This site on a recombinase domain-containing protein from Enterobacteriaceae poses a mixed chemical problem. The end of a helix sets a leucine and a phenylalanine among glutamates, and the nearby C-terminal tail adds a tyrosine, a lysine and an aspartate. A binder, here an antibody Fv, has to cover the hydrophobic groups while leaving the charged ones with partners or water.

Target: MSNLNFPSGSLAEARANAREKYYNKMRPIVESLLEFGYGETAMANVLNNKGLFTSHGKEFNVGTVKHLLKMLGYKD

Starting Fv: VH: QVQLQESGPGLVKPSETLSLTCTVSGFSVSDLILHWVRQAPGKGLEWLGVILGDGETIYNTPFTSRLTISVDTSKNQFSLKLSSVTAADTAVYYCARFGFSEPGHWGQGTLVTVSS VL: EIVLTQSPDFQSVTPKEKVTITCRASQSVGRLLHWYQQKPDQSPKLLIKHASTLESGIPSRFSGSGSGTDFTLTINSLEAEDAATYYCQQLNSGPMTFGQGTKLEIK

The two are predicted to dock like this:
């Protein structure tokens, strides 16, 4: 889907699009780890070993894995 | 489309080892996360463990000393061995893919009876 | 280990009625909870994934809700073919445990 001529998006719209793209990339990766039964520490290690970063460009830890799971809709 | 088919002997004697295979068609075993689940007659579902296509496993705690789950990429099969069986191990055994982003698939199940 | 407790264990139901089955987890599983239907001599059939997402091909009379520790499967207008045993399953962490089951029979 493309929308070539909608009014220029705000900075907030551009950030929302980038965030959605990030989470769409991460979802299948995270789902495989969840399906296998990895805990949050193991998940952080695997994501870091794959060279993947948080949405803010940092390495994962347990807290940011928990945040990722929340943003993907798997946790509260 | 993935298809899963359990096979193995229907009768196993007490103290012996139960051996089953799960034959996969439609996908390579290297692309699957495969679970084993069993169900004693008239009872509920019991998760046994999971294997990745590279051979990494997680077992349910009560079975860690008796259970081996493995993969054979040349035969496109997963295997389950449960040692030192008793009548309590009588069950229908399923191999399954639990539908995360992909559709869930369960084999038809195979009954194993542990009896003298 | 996360224990899932379903309620009721058994229910005799009349066609066209609304049926509600609950599943309570001993600790939070977020939304990582599936619902299955199992008829005699058949494999479990996935109905609802991730608490509320209807699996493809499942009739819309089935729905799921809940998050955290308390979950509900609803059959909005029971049909005769819905007589079966229903299980919840948590996928939050291994071991991936199941509820004890809820058997629905037609009155």
């Amino acid at each position: 889907m493309s929308n070539l001529n909608f009014p220029s998006g705000s900075l907030a719209e551009a950030r929302a699009n980038a965030r959605e793209k990030y989470y769409n990339k991460m979802r299948p990766i995270v789902e495989s780890l969840l399906e296998f039964g990895y805990g949050e520490t193991a998940m952080a290690n695997v994501l870091n070993n794959k060279g993947l970063f948080t949405s803010h460009g940092k390495e994962f830890n347990v807290g940011t894995v928990k945040h990722l799971l929340k943003m993907l809709g798997y946790k509260d | 489309q993935v298809q899963l088919q359990e096979s193995g002997p229907g009768l196993v004697k007490p103290s012996e080892t139960l051996s089953l295979t799960c034959t996969v068609s439609g996908f390579s075993v290297s692309d699957l996360i495969l679970h084993w689940v069993r169900q004693a007659p008239g009872k509920g579902l019991e998760w046994l463990g999971v294997i990745l296509g590279d051979g990494e496993t997680i077992y349910n705690t009560p079975f860690t000393s008796r259970l081996t789950i493995s993969v054979d990429t040349s035969k496109n099969q997963f295997s389950l061995k449960l040692s030192s069986v008793t009548a309590a191990d009588t069950a229908v055994y399923y191999c399954a893919r639990f539908g995360f982003s992909e559709p869930g698939h369960w084999g038809q199940g195979t009954l194993v009876t542990v009896s003298s | 280990e996360i224990v899932l407790t379903q309620s009721p264990d058994f229910q005799s139901v009349t066609p066209k009625e609304k049926v509600t089955i609950t599943c309570r987890a001993s600790q939070s599983v977020g939304r990582l909870l599936h619902w299955y239907q199992q008829k005699p001599d058949q494999s479990p059939k996935l109905l609802i994934k991730h608490a509320s997402t209807l699996e493809s091909g499942i009739p819309s009379r089935f729905s799921g809700s809940g998050s955290g520790t308390d979950f509900t499967l609803t059959i909005n207008s029971l049909e005769a073919e819905d007589a079966a045993t229903y299980y919840c399953q948590q996928l939050n962490s291994g071991p991936m445990t199941f509820g004890q089951g809820t058997k629905l029979e037609i009155k």

All structures and outcomes below are predictions, not measurements, and real binding may differ. Numbering is sequential along each chain. Binder residues are marked heavy or light, and all others belong to the target.

The first mutant is heavy Ser101Asn + light Leu91Phe + light Asn92Val. Heavy Ser101 hydrogen-bonds to target Glu31, light Leu91 grazes Leu34, and light Asn92 hydrogen-bonds to Lys75. The mutant ranks worse than the start, which remains the running best. Its pose is too uncertain to read, though a valine side chain could not keep the bond to Lys75.

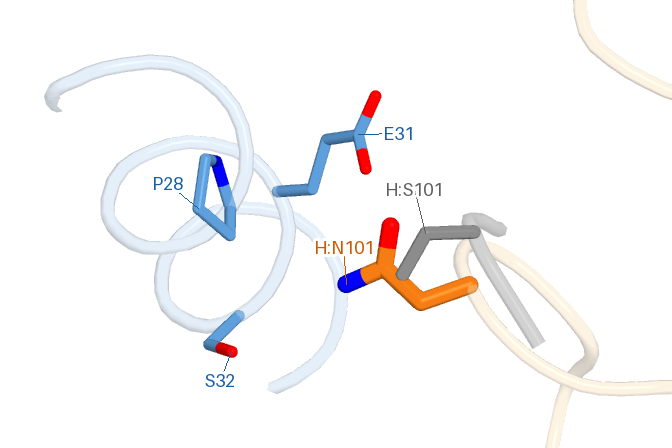
Heavy Ser101Asn, with the old side chain gray, the new one orange, and target Pro28, Glu31 and Ser32 blue. In every panel, a dashed line is a polar contact in that particular model; the description keeps to bonds found in a majority of the models.

Heavy Ile51Tyr + light Leu91Pro + light Gly94His replaces residues that only brush Phe36, Leu34 and Gly37, respectively. The predicted effect is strongly negative. No reliable pose emerges; the two large rings may not fit, or proline may distort CDR-L3.

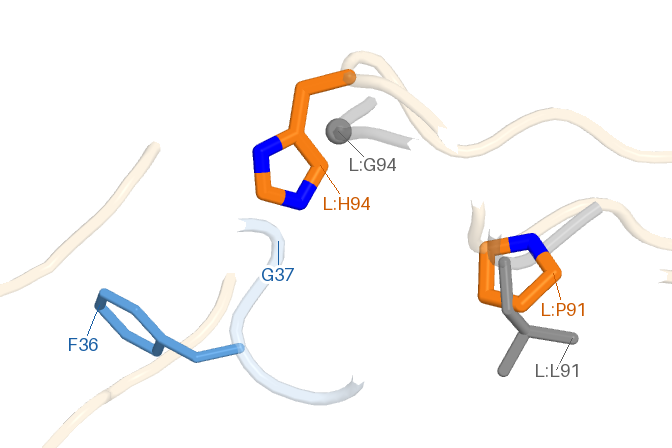
Light Gly94His and light Leu91Pro, overlaid on the earlier design's pose, with target Phe36 and Gly37.

Next is heavy Thr57Leu + heavy Ile58Trp + light Asn92Tyr. The threonine skims Phe36, the isoleucine rests against it, and the asparagine bonds to Lys75. This scores far below the start. The new contacts cannot be placed, but crowding around Phe36 is a plausible cause.

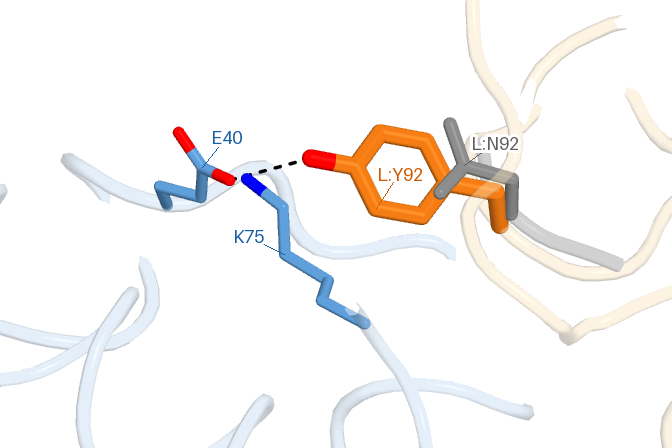
Light Asn92Tyr with target Glu40 and Lys75.

Heavy Phe100Met + light Gly94Ser changes a CDR-H3 ring lying across Glu31, Leu34 and Glu35, and the glycine beside Gly37. The ranking hardly moves, so the start is kept. Methionine covers the same three residues, apparently standing in for the ring. The serine bonds to the Phe36 backbone, and the backbone of heavy Phe98 bonds to Glu35.

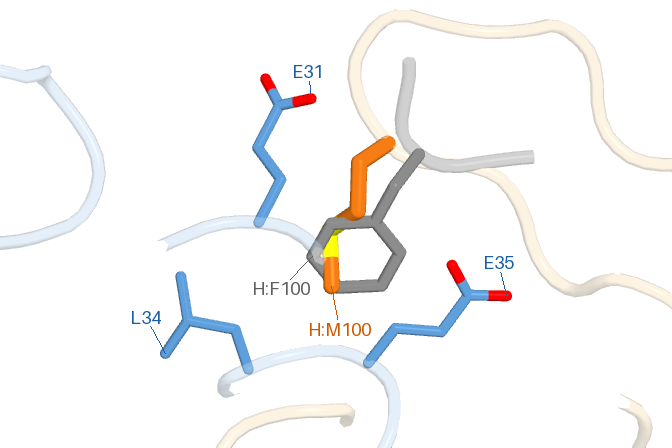
Heavy Phe100Met with target Glu31, Leu34 and Glu35.

Heavy Leu52Asn + heavy Phe100Met pairs the same ring replacement with a change to a CDR-H2 leucine that touches Phe36. The modelled interface improves greatly, and this becomes the running best. Both new side chains keep their predecessors' partners, and light Gly94 gains a backbone-to-backbone hydrogen bond with Gly37. Given the previous mutant, a small polar residue beside Phe36 may be what helps, but neither mutation is tested alone.

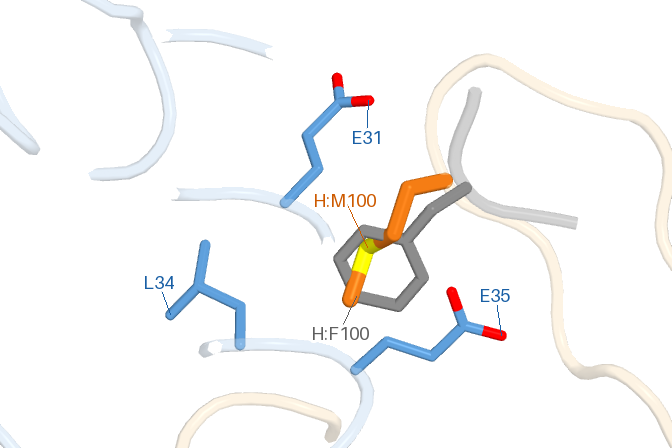
Heavy Phe100Met beside target Glu31, Leu34 and Glu35.

Heavy Met100Tyr + light Arg31Asn alters the methionine spanning Glu31, Leu34 and Glu35, and a CDR-L1 arginine that has a backbone bond with Tyr74 and now a salt bridge with Asp76. The mutant ranks far worse. Tyrosine touches Leu34 and Glu35 but not Glu31, while asparagine leans on Tyr74 and bonds to the Gly73 and Lys75 backbones. These contacts probably fail to offset the loss of the salt bridge and of the light Gly94 bond to Gly37.

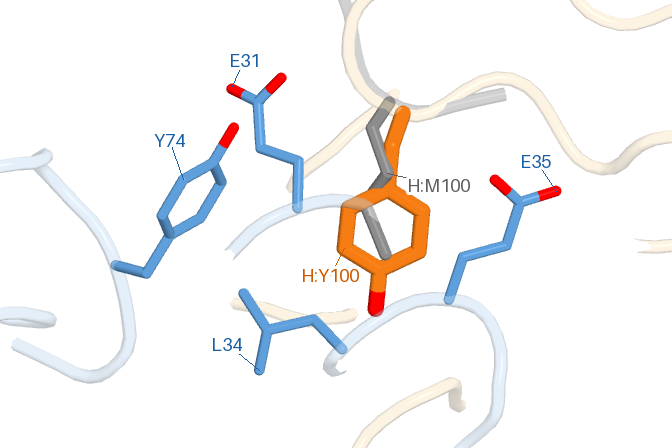
Heavy Met100Tyr with target Glu31, Leu34, Glu35 and Tyr74.

In heavy Ile33Pro + light Asn92Arg + light Gly94Asn, the outgoing isoleucine covers Ser32, Glu35 and Phe36, and the two light residues bond to Lys75 and Gly37. It scores level with the running best and is not kept. Proline gives up Ser32, arginine trades Lys75 for a salt bridge with Glu40, and the new asparagine bonds to the Phe36 and Gly37 backbones. Heavy Asn52 gains a bond to Tyr38 as heavy Ser101 loses its bond to Glu31, so gains and losses seem to cancel.

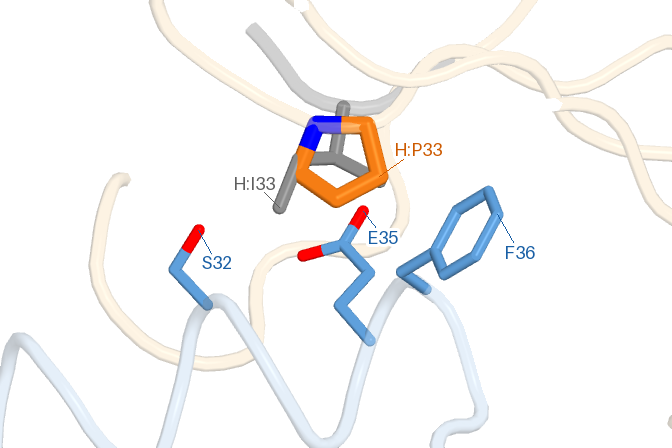
Heavy Ile33Pro with target Ser32, Glu35 and Phe36.

Heavy Met100Arg + light Arg31Asn + light Ser93Tyr changes the methionine on the helix, the arginine paired with Asp76, and a serine grazing Gly37. The modelled interface deteriorates sharply. Heavy Arg100 lies against Leu34 and Glu35 and bonds to the Leu34 backbone, but forms no salt bridge. Light Asn31 contacts Gly73 and Tyr74, and light Tyr93 reaches Gly39. An unpaired charge beside a leucine may be costly, as may losing the Asp76 pairing.

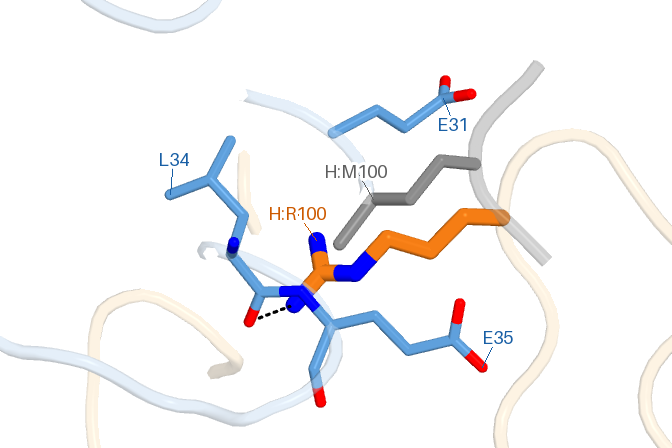
Heavy Met100Arg with target Glu31, Leu34 and Glu35.

Heavy Asp54Glu + light Gly94Ser involves an aspartate with no lasting target contact and the glycine bonded to Gly37. The predicted effect is neutral, and the running best stands. Glutamate also finds no partner, and serine only brushes Phe36 and Gly37, which suggests that the Gly37 bond is dispensable.

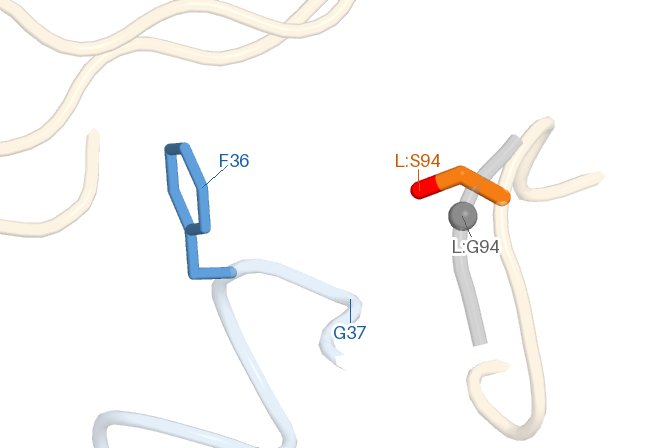
Light Gly94Ser with target Phe36 and Gly37.

Light Gly30Ala + light Leu91Val changes two residues at the margin, one near Tyr74 and Lys75 and the other near Leu34. The mutant scores far below the running best. Both replacements stay marginal, yet the backbone bonds from light Arg31 to Tyr74 and from light Gly94 to Gly37 disappear. A shift in loop shape may be responsible.

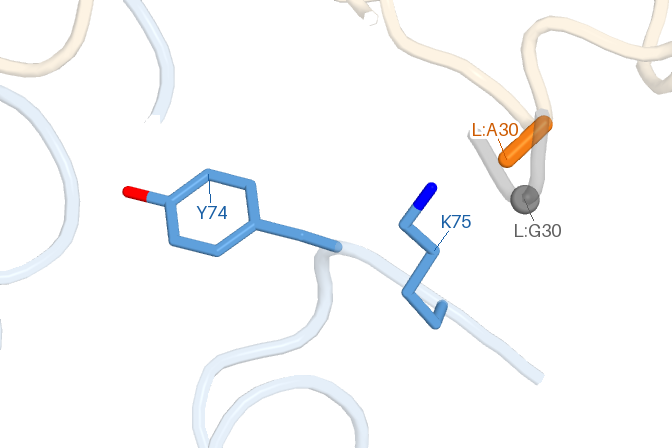
Light Gly30Ala with target Tyr74 and Lys75.

Heavy Val50Ile + heavy Met100His + light Gly94Gln replaces a valine against Phe36, the methionine on the helix and the glycine bonded to Gly37. It ranks about the same and is set aside. Isoleucine adds contact with Glu35, and glutamine touches Phe36 and bonds to the Glu35 backbone. This may compensate for histidine keeping both glutamates but missing Leu34.

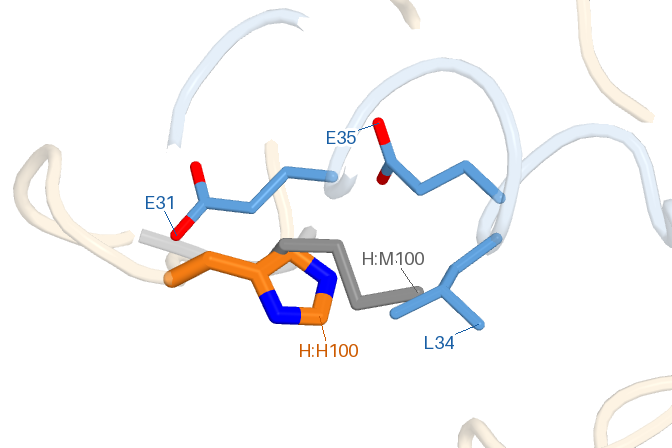
Heavy Met100His with target Glu31, Leu34 and Glu35.

In heavy Leu34Ile + heavy Arg97Gly + light Gly94Ser, the old leucine has no regular target contact, the arginine grazes Glu35, and the light glycine bonds to Gly37. The predicted effect is positive, and all three mutations join the running best. The new residues touch the target little or not at all. However, the backbones of heavy Phe98 and heavy Met100 now bond to Glu35, and heavy Ser101 settles against Glu31. Glycine at the base of CDR-H3 may let the loop adjust, though its share is not isolated.

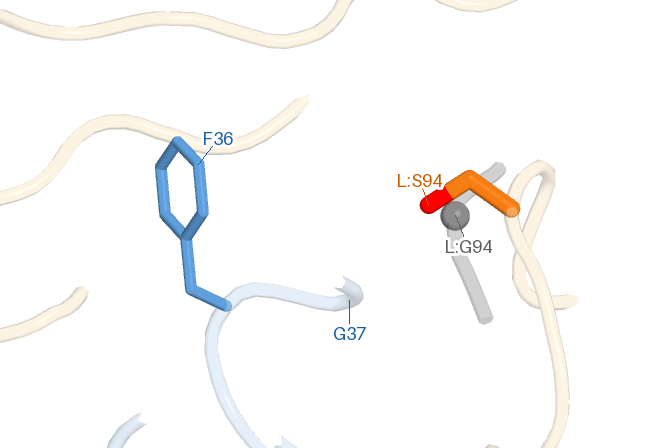
Light Gly94Ser beside target Phe36 and Gly37.

Heavy Phe98Ile + light Gly30Asp + light Met96Phe follows. Beforehand, the phenylalanine's backbone bonds to Glu35, the glycine skims Tyr74 and Lys75, and the methionine brushes Leu34 through Gly37. The mutant ranks worse. Heavy Ile98 keeps the bond and adds packing against Glu35, while light Phe96 meets Phe36 and Gly37. Light Asp30 forms a salt bridge with Lys75 but sits close to Asp76, so repulsion or the loss of glycine's flexibility may outweigh the gains.

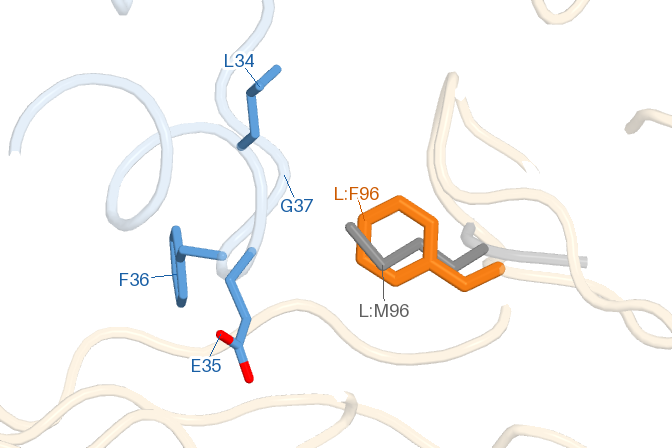
Light Met96Phe with target Leu34, Glu35, Phe36 and Gly37.

Heavy Thr57Pro + heavy Met100Gly + light Asn92Ser affects a faint contact with Phe36, the packing against Leu34 and Glu35, and the bond to Lys75. The modelled interface deteriorates greatly. Glycine keeps the backbone bond to Glu35 and serine still reaches Lys75, while proline makes no lasting contact. Losing methionine's cover of the helix is a likely cost, and proline may also strain CDR-H2.

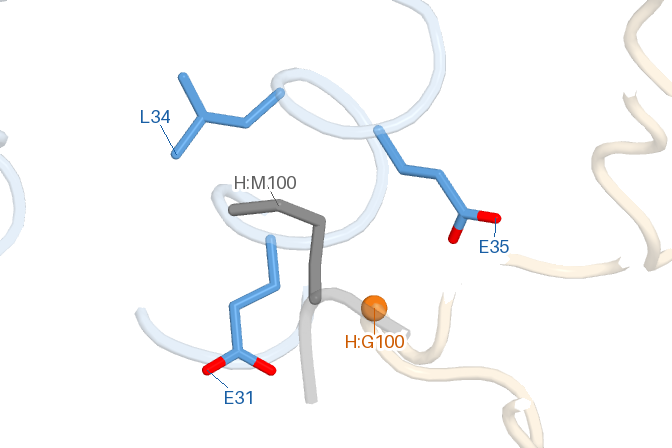
Heavy Met100Gly with target Glu31, Leu34 and Glu35.

Heavy His35Tyr + heavy Gly99Lys changes two neighbours of target Glu35: the histidine bonds to its backbone and the glycine grazes it. The result scores far below the running best. Tyrosine bonds to both the backbone and side chain of Glu35, and lysine finds no steady partner. Both CDR-H3 backbone bonds to Glu35 vanish and heavy Met100 leaves Leu34, suggesting that the larger residues displace the loop.

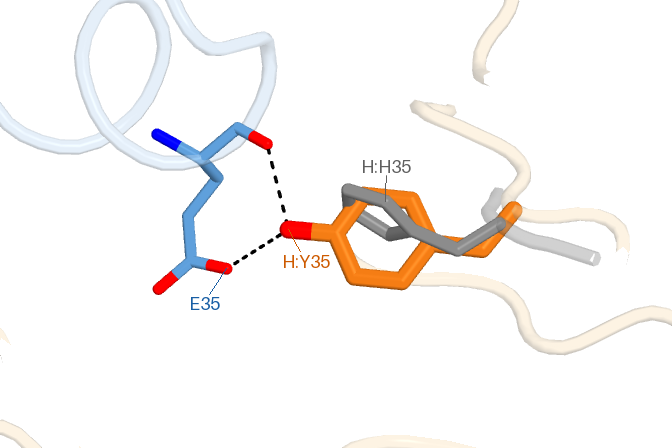
Heavy His35Tyr with target Glu35.

Heavy Ile58Leu + heavy Met100Phe + light Leu32Phe exchanges hydrophobic residues: the isoleucine lies on Phe36, the methionine on Leu34 and Glu35, and the leucine on Leu34 and Tyr74. The predicted effect is large and negative. All that packing persists, with Gly37 and Glu31 added, but heavy position 100 loses its backbone bond to Glu35. The rigid rings may fit less well, although the contacts hardly explain the size of the drop.

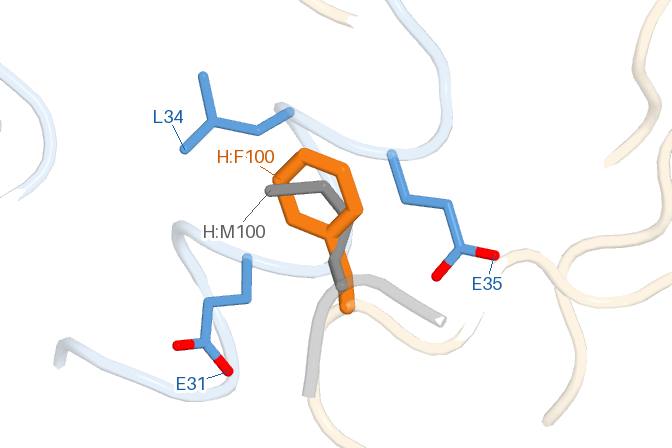
Heavy Met100Phe with target Glu31, Leu34 and Glu35.

The best design overall carries heavy Leu34Ile + heavy Leu52Asn + heavy Arg97Gly + heavy Phe100Met + light Gly94Ser. It ranks far better than the start, and its interface is predicted with moderate confidence.

Final Fv: VH: QVQLQESGPGLVKPSETLSLTCTVSGFSVSDLIIHWVRQAPGKGLEWLGVINGDGETIYNTPFTSRLTISVDTSKNQFSLKLSSVTAADTAVYYCAGFGMSEPGHWGQGTLVTVSS VL: EIVLTQSPDFQSVTPKEKVTITCRASQSVGRLLHWYQQKPDQSPKLLIKHASTLESGIPSRFSGSGSGTDFTLTINSLEAEDAATYYCQQLNSSPMTFGQGTKLEIK

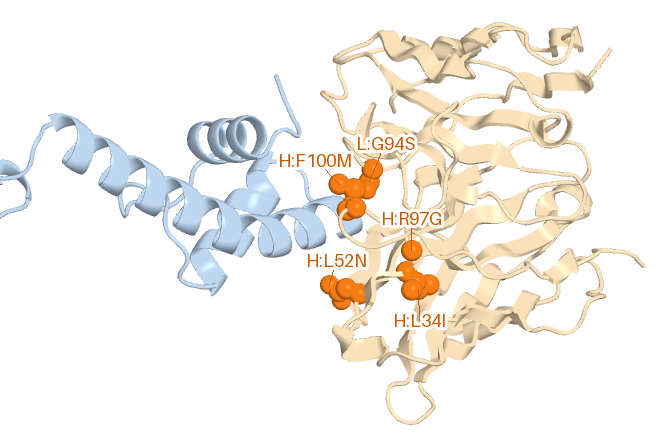
The final complex, with the target pale blue, the binder pale orange, and side chains that differ from the start as orange spheres.

The predictions favor a binder that surrounds target Phe36 with modest side chains: heavy Ile33, heavy Val50, heavy Ile58 and the polar heavy Asn52, with heavy Glu56 bonding to neighbouring Tyr38. Glu35 appears best met by hydrogen bonds, from the CDR-H3 backbone to its side chain and from heavy His35 to its backbone. Heavy position 100 seems to need an uncharged side chain long enough to lie across the helix, such as methionine. Toward the tail, the favored design has light Leu32 bridging Leu34 and Tyr74, light Arg31 pairing backbones with Tyr74, and the polar light Asn92 and light Ser67 bonding to Lys75 and Asp76.

Because the mutations come in groups, the cautions are tentative. The predictions disfavor combinations that remove or charge the side chain at heavy 100, enlarge heavy His35 and heavy Gly99, or replace light Gly30, light Arg31 or light Leu91. Added contacts seem to count for little when they cost the backbone hydrogen bonds to Glu35 or Tyr74.